Designing a minibinder against a bacterial 4-vinyl reductase 4VR domain-containing protein

Target sequence: MADPRDMILGEIQVAASKAMGSSAGAMMRQAGLKASHKIWPELPAGLSVEEAGKIMREGISGIKGFGSFSACEEDGLVKIAFSDCYFASLSADSGQPCGQQPICYFGFGLVEETLARLTGKRTKVELISRDEANGVCHETATPR

Starting binder sequence: NPSDIFLDALAEILEVMRSVIEERRAAGEELNEEQRSSFLELADGVMDNLPDFASDGASEDVLERARRALERFREAVNQ

Every structure and binding outcome described here is a computed prediction, and none has been measured.

1. What do the binder mutations p.Glu34Gly and p.Phe39Asn, both in helix 2, do to the starting design? Prediction: Together they are very harmful. Binder Phe39 rests against target Ala15 and Ala19, while Glu34 only grazes target Lys18. The variant cannot be placed reliably on the target. Losing a hydrophobic ring or loosening the helix with glycine could each be responsible. The starting sequence remains the working design.

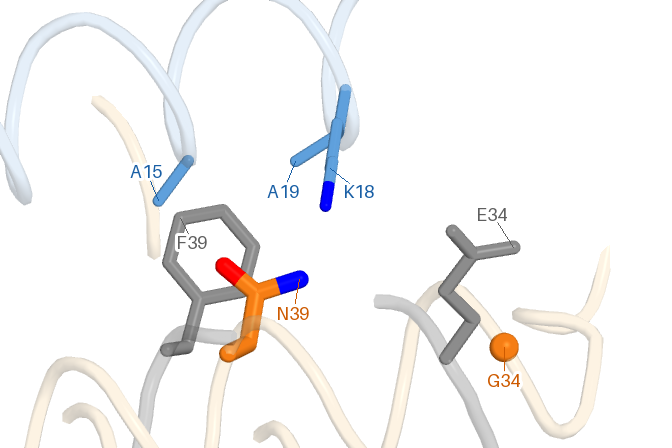
Mutations p.Phe39Asn and p.Glu34Gly near target Ala15, Lys18 and Ala19, with old side chains gray, new ones orange and target residues blue. Dashes in these pictures mark polar contacts in a single prediction; the text goes by what most predictions agree on, which may be fewer bonds.

2. How does p.Asp8Tyr, in helix 1, fare? Prediction: The effect is negative. Binder Asp8 lies against target Lys38, and with tyrosine no dependable binding arrangement emerges. A bulky, neutral ring may suit this lysine's surroundings less well than an acid does. Asp8 stays.

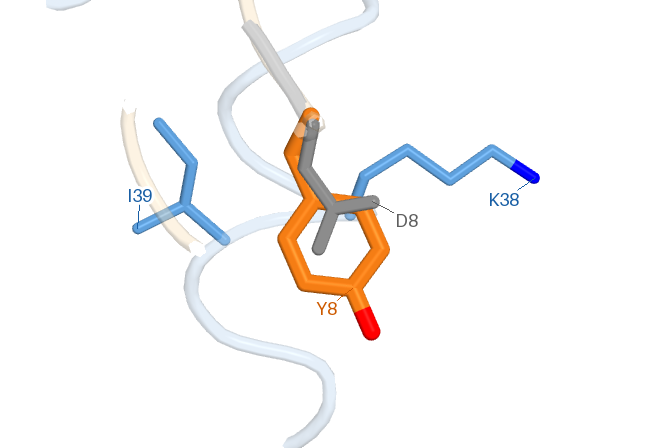
Mutation p.Asp8Tyr beside target Lys38 and Ile39.

3. What happens when p.Phe6Asp and p.Arg24Tyr are combined in helix 1? Prediction: The pair has a strongly negative effect and is dropped. Binder Phe6 covers target Arg5, Ile8 and Leu9, while binder Arg24 hydrogen-bonds to the target's Ala19 backbone and touches its Met20. The variant's position on the target is uncertain. Putting a charge against hydrophobic side chains is plausibly costly, but either mutation could contribute.

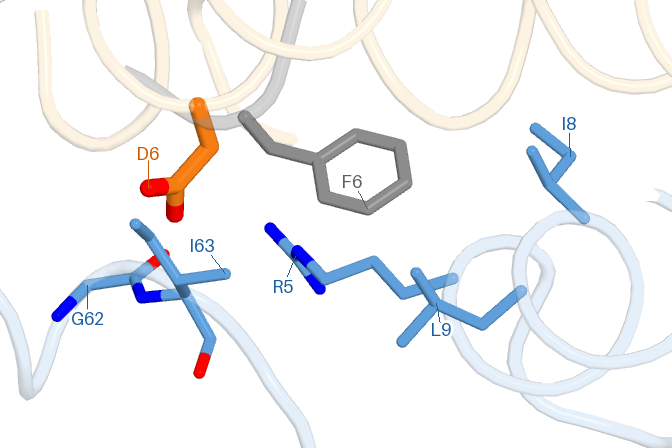
Mutation p.Phe6Asp, overlaid on the earlier design's pose, with target Arg5, Ile8, Leu9, Gly62 and Ile63.

4. What is the effect of removing a methyl group from helix 1 with p.Ala9Gly? Prediction: It is harmful. Binder Ala9 meets the ring of target Phe106, and the glycine variant yields no trustworthy complex. Glycine has no side chain to offer the ring and also favors helices less, so both packing and folding may suffer. Ala9 is retained.

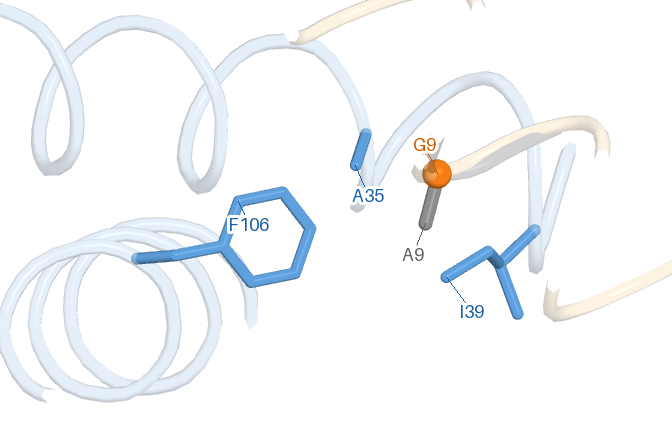
Mutation p.Ala9Gly among target Ala35, Ile39 and Phe106.

5. How does the design respond to p.Arg24Ala, late in helix 1? Prediction: The effect is negative, so Arg24 stays. The arginine reaches the backbone of target Ala19 and leans on target Met20. With alanine, the binding mode becomes unclear. A short, nonpolar side chain may be a poor substitute for a long, polar one here.

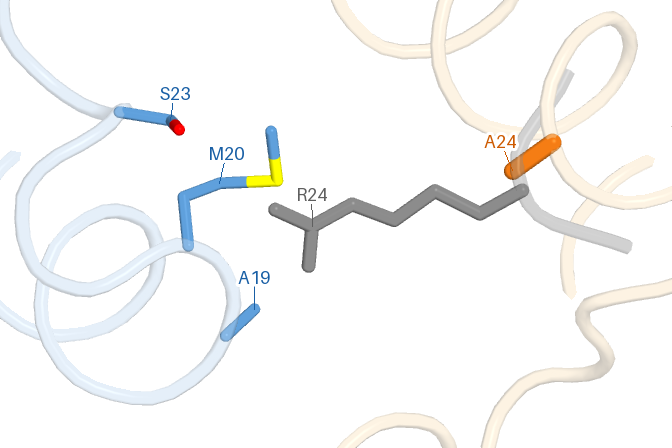
Mutation p.Arg24Ala near target Ala19, Met20 and Ser23.

6. What does p.Ser3Asp do at the beginning of helix 1? Prediction: It is helpful. The serine's hydrogen bond to target Arg5 becomes a salt bridge, and binder Phe39 gains contact with target Met20. Charge pairing is a likely reason, and aspartate also tends to stabilize the first turn of a helix. Asp3 enters the working design.

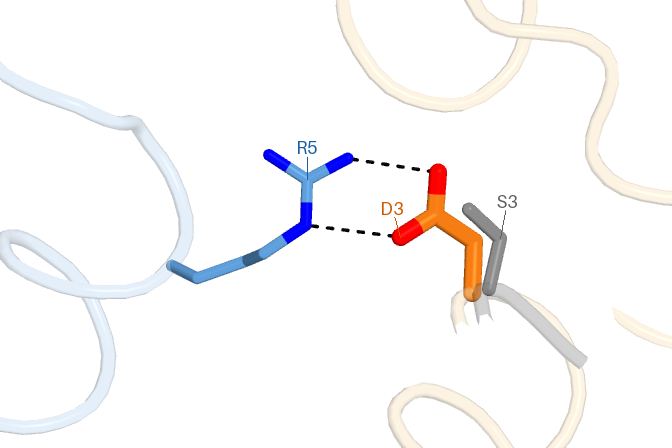
Mutation p.Ser3Asp beside target Arg5.

7. What follows from p.Gly45Val in helix 2? Prediction: The effect is strongly positive. Binder Gly45 scarcely reaches target Ile8, whereas valine fits against the target's Met7, Ile8 and Glu11. Binder Glu41 also settles against target Glu11. The branched hydrophobic side chain probably fills a space that glycine leaves empty. Val45 is carried forward.

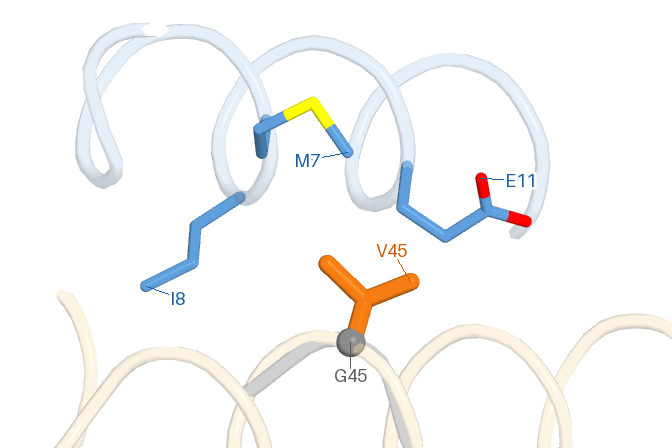
Mutation p.Gly45Val with target Met7, Ile8 and Glu11.

8. How do p.Ile5Val and p.Glu12Tyr, both in helix 1, perform together? Prediction: They are very harmful, and neither is kept. Shortened to valine, binder position 5 still touches target Ile39 but loses Ile63. Binder Glu12 contacts target Lys34, Ala35 and Lys38, forming a salt bridge with the last, while tyrosine meets only target Ala31 and Lys34. Binder Val16 also loses target Ala31. Thinner packing at position 5 and crowding at position 12 are both possible causes.

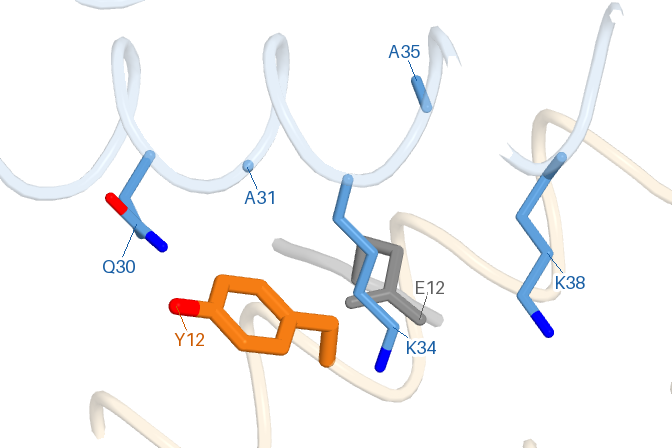
Mutation p.Glu12Tyr among target Gln30, Ala31, Lys34, Ala35 and Lys38.

9. What comes of p.Leu42Phe in helix 2? Prediction: The effect is negative. Both side chains contact target Glu11, Ile12 and Ala15, though neighboring binder Glu41 loses its hold on target Glu11. These contacts explain little; the rigid ring may simply fit less comfortably. The working design keeps Leu42.

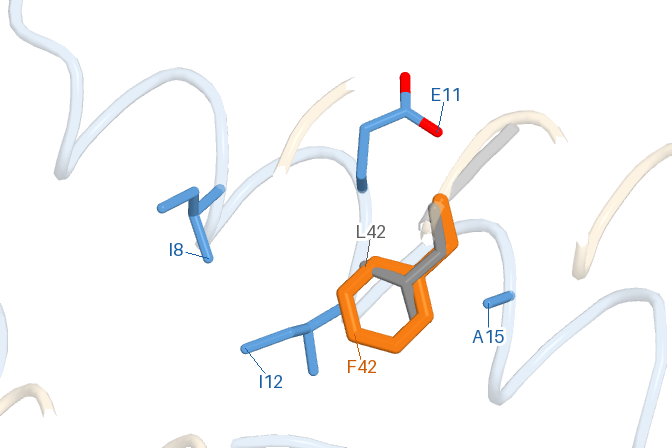
Mutation p.Leu42Phe with target Ile8, Glu11, Ile12 and Ala15.

10. What if helix 1 takes both p.Leu10Trp and p.Glu12Arg? Prediction: The combination is very harmful and is discarded. Binder Leu10 touches target Ile8, and binder Glu12 pairs with target Lys38 beside Lys34 and Ala35. The variant has no reliable placement. Tryptophan may be too large, and arginine may be repelled by the lysines, but their effects cannot be separated.

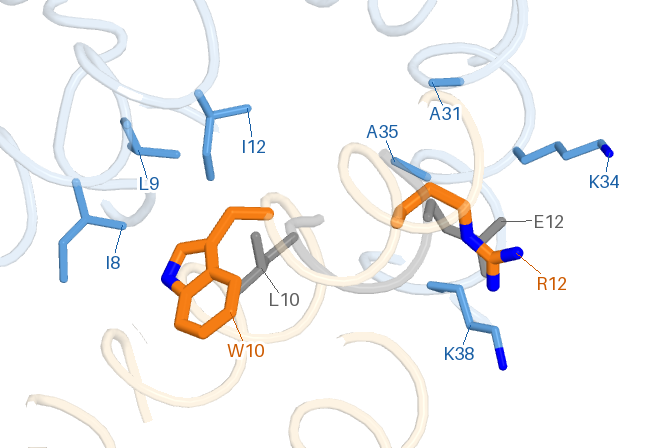
Mutations p.Glu12Arg and p.Leu10Trp with target Ile8, Leu9, Ile12, Ala31, Lys34, Ala35 and Lys38.

11. How does a variant with p.Pro2Glu in helix 1 and p.Ser38Tyr in helix 2 compare? Prediction: The effect is positive. Binder Pro2 only brushes target Gly62, whereas glutamate forms a salt bridge with target Arg5 and touches Lys64. Binder Ser38 skims target Glu11, Ala15 and Lys18, whereas tyrosine lies against target Val14 and Lys18. Binder Glu41 loses its packing with target Glu11. The added charge pair, the ring's broader surface or both may account for the gain. Both mutations join the working design.

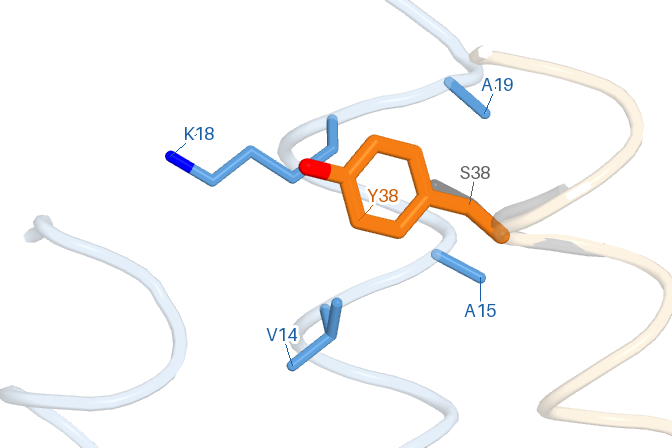
Mutation p.Ser38Tyr near target Val14, Ala15, Lys18 and Ala19.

12. What results from p.Phe6Leu with p.Met17Gly in helix 1? Prediction: The effect is strongly negative. Binder Phe6 sits on target Arg5, Ile8 and Leu9, and binder Met17 on target Ala16 and Met27. No convincing complex emerges for the variant. Both mutations remove hydrophobic surface, and glycine may weaken the helix, so neither can be singled out. Both are dropped.

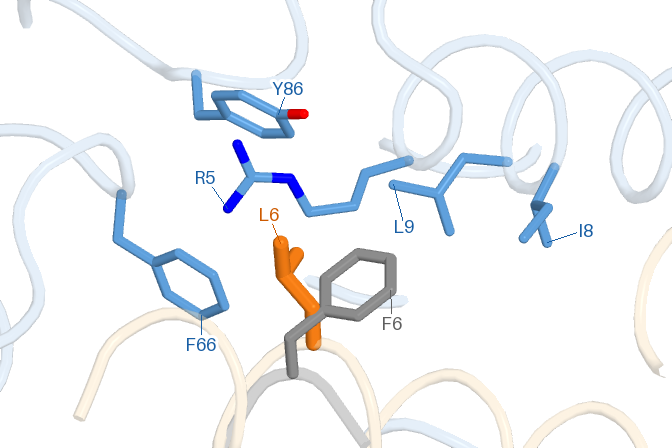
Mutation p.Phe6Leu among target Arg5, Ile8, Leu9, Phe66 and Tyr86.

13. What does one extra carbon do in p.Val16Ile, in helix 1? Prediction: It is harmful. Isoleucine keeps the valine's contacts with target Met27 and Ala31 and adds Gln30. However, binder Ile5 loses target Ile63, and binder Glu12 loses target Ala35. The larger side chain may shift the helix, gaining a local contact at the expense of others. Val16 remains.

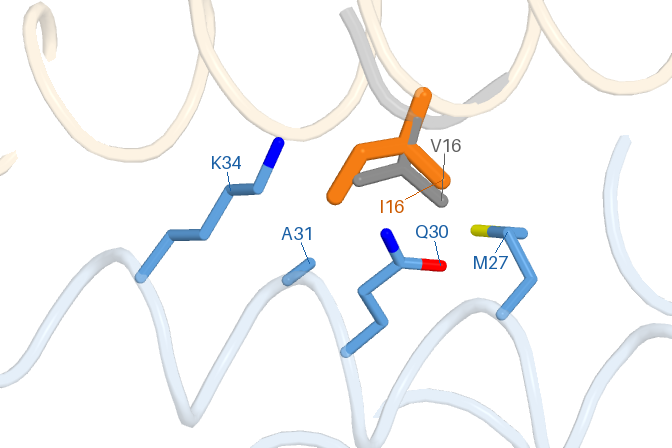
Mutation p.Val16Ile with target Met27, Gln30, Ala31 and Lys34.

14. How does p.Glu12Ala, in helix 1, affect the working design? Prediction: It is helpful and is carried forward. Alanine gives up the salt bridge to target Lys38 but still nestles against target Lys34, Ala35 and Lys38. Binder Asp8, Ala11 and Glu15 gain contacts with target Ile39, Lys38 and Lys34, respectively, while binder Arg24 loses a hydrogen bond to the target's Met20 backbone. A small side chain may let the helices sit closer, which would also fit the poor results of the variants containing tyrosine or arginine here.

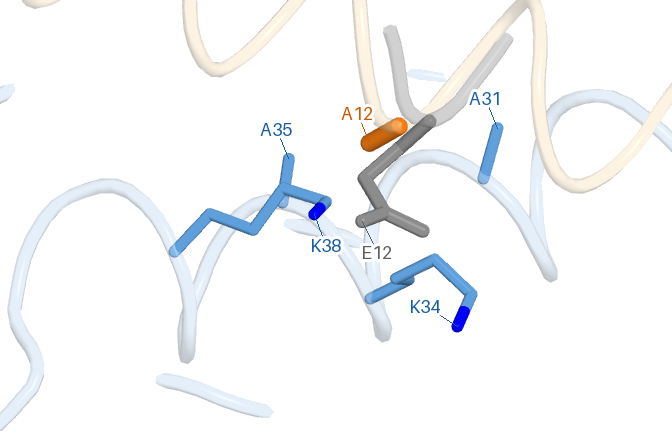
Mutation p.Glu12Ala among target Ala31, Lys34, Ala35 and Lys38.

15. What is the result of p.Arg24Gln in helix 1? Prediction: It is harmless but brings no gain. Binder Arg24 now hydrogen-bonds to target Ser23. Glutamine finds no consistent partner, while binder Met17 picks up target Met20. That hydrogen bond thus seems dispensable, and the contacts do not explain why alanine is harmful in the starting design. Arg24 stays.

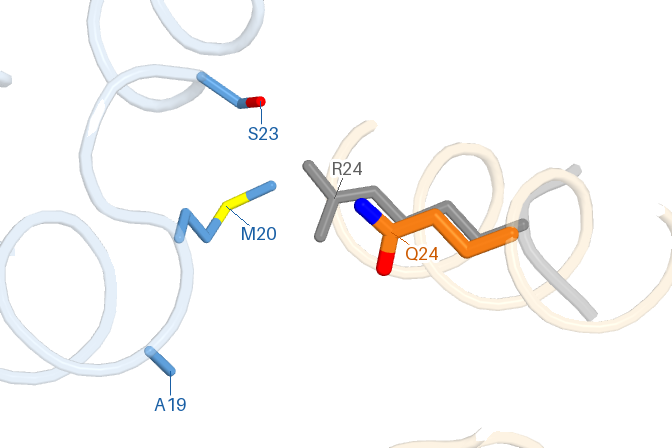
Mutation p.Arg24Gln near target Ala19, Met20 and Ser23.

16. What happens when p.Ile13Val shortens a side chain in helix 1? Prediction: The effect is about neutral. Valine keeps the isoleucine's contacts with target Ile12, Met28 and Phe106 but loses Ala31, and binder Arg24 gains contact with target Met20. Most of the hydrophobic cluster survives, which probably explains the tolerance. The working design retains Ile13.

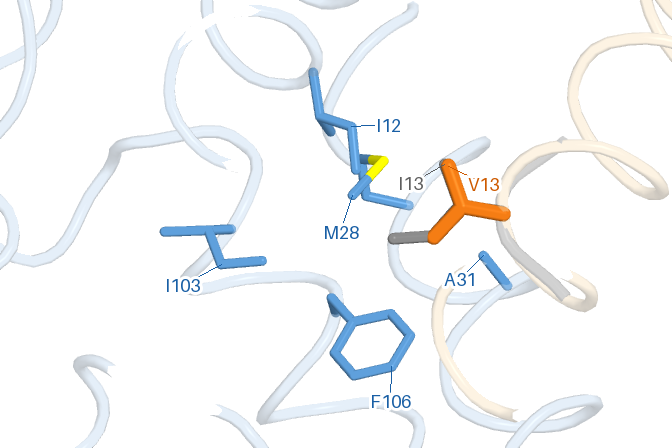
Mutation p.Ile13Val with target Ile12, Met28, Ala31, Ile103 and Phe106.

17. How do p.Asp8Pro in helix 1 and p.Phe53Trp in helix 2 fare together? Prediction: They are very harmful and are not adopted. Proline hardly reaches target Lys38 and Ile39, where the aspartate rests. Tryptophan keeps the phenylalanine's contacts with target Arg5 and Ile8 but loses Pro4. Binder Glu2 and Asp3 both lose their salt bridges to target Arg5, and binder Leu10 loses target Ile8. In exchange, binder Asp4 pairs with target Arg5 and touches Lys64, and binder Ile5 meets target Phe66. This suggests a displaced helix 1, whether through proline distorting it or tryptophan crowding the interface.

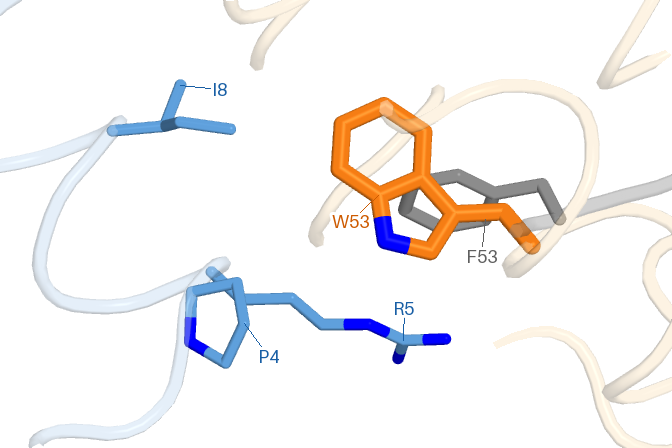
Mutation p.Phe53Trp beside target Pro4, Arg5 and Ile8.

18. What does p.Val16Thr do by placing a hydroxyl in helix 1? Prediction: It is harmless, with no clear benefit. Threonine keeps the valine's contacts with target Met27, Gln30 and Ala31 but not Lys34, and binder Asp8 loses target Ile39. Since threonine resembles valine in shape and isoleucine is larger, size may matter more here than polarity. Val16 is kept.

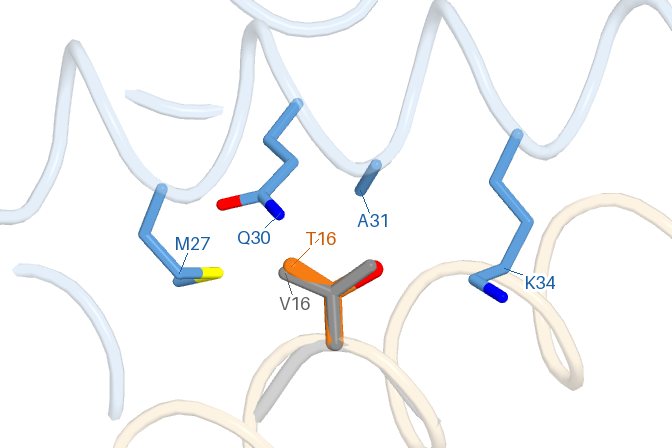
Mutation p.Val16Thr with target Met27, Gln30, Ala31 and Lys34.

19. What follows from p.Asp8Glu in helix 1 with p.Phe39Leu in helix 2? Prediction: The net effect is neutral, and the working design is unchanged. Glutamate, like aspartate, contacts target Lys38 and Ile39. Leucine keeps target Ala19 but lacks the ring's reach to Ala15 and Met20. Target Ile63 trades binder Ile5 for binder Phe6 and Ala9, and Ile5 gains target Gly59. Binder Ile13 and Val16 lose target Ala31 and Lys34, respectively. Preserving an acid and a hydrophobic side chain may allow these gains and losses to balance.

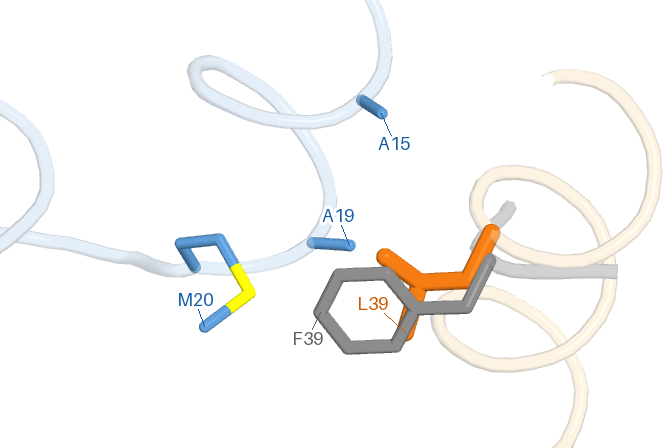
Mutation p.Phe39Leu near target Ala15, Ala19 and Met20.

The best design overall is variant 14, which carries p.Pro2Glu, p.Ser3Asp, p.Glu12Ala, p.Ser38Tyr and p.Gly45Val. Relative to the start, their combined predicted effect is strongly positive, and the interface is modelled with confidence.

Final binder sequence: NEDDIFLDALAAILEVMRSVIEERRAAGEELNEEQRSYFLELADVVMDNLPDFASDGASEDVLERARRALERFREAVNQ

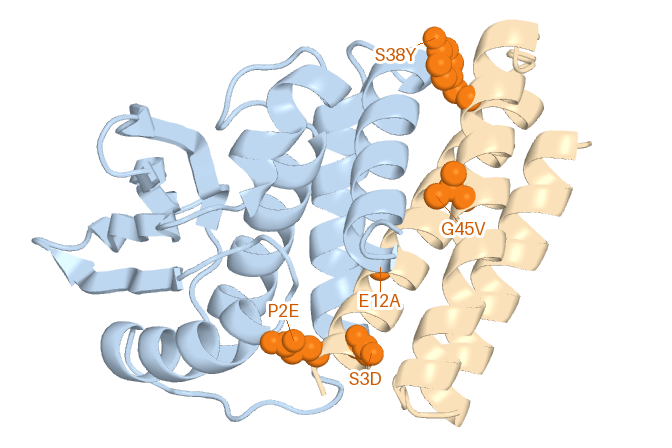
The final complex, with the target pale blue, the binder pale orange and side chains that differ from the start as orange spheres.

For this target, the predictions favor two binder helices presenting a closely fitted hydrophobic face. On helix 1, binder Ile5 meets target Ile39 and Ile63, binder Phe6 and Leu10 cover target Ile8, binder Ala9 and Ile13 meet target Phe106, and binder Val16, Met17 and Val20 surround target Met27. On helix 2, binder Phe39 and Leu42 lie over target Ala15, while binder Val45, Val46 and Phe53 gather around target Ile8. Valine in place of glycine at position 45 gives the largest predicted gain.

Around that face, the predictions favor acidic residues near target Arg5, most clearly binder Asp3. Binder Glu2 and Tyr38, the latter against target Val14 and Lys18, are supported only as a pair. An acid also suits binder position 8, but at position 12 alanine is preferred even over a glutamate that forms a salt bridge. The binder tolerates valine at 13, threonine at 16, glutamine at 24, and glutamate at 8 together with leucine at 39.

The predictions argue against extra bulk at binder positions 16 and 42, tyrosine at 8, glycine at 9 and alanine at 24. Less certainly, because the evidence comes from paired mutations, they also disfavor large or positive side chains at 12, polar replacements for Phe6 or Phe39, tryptophan at 10 or 53, and new glycines or prolines elsewhere within the helices.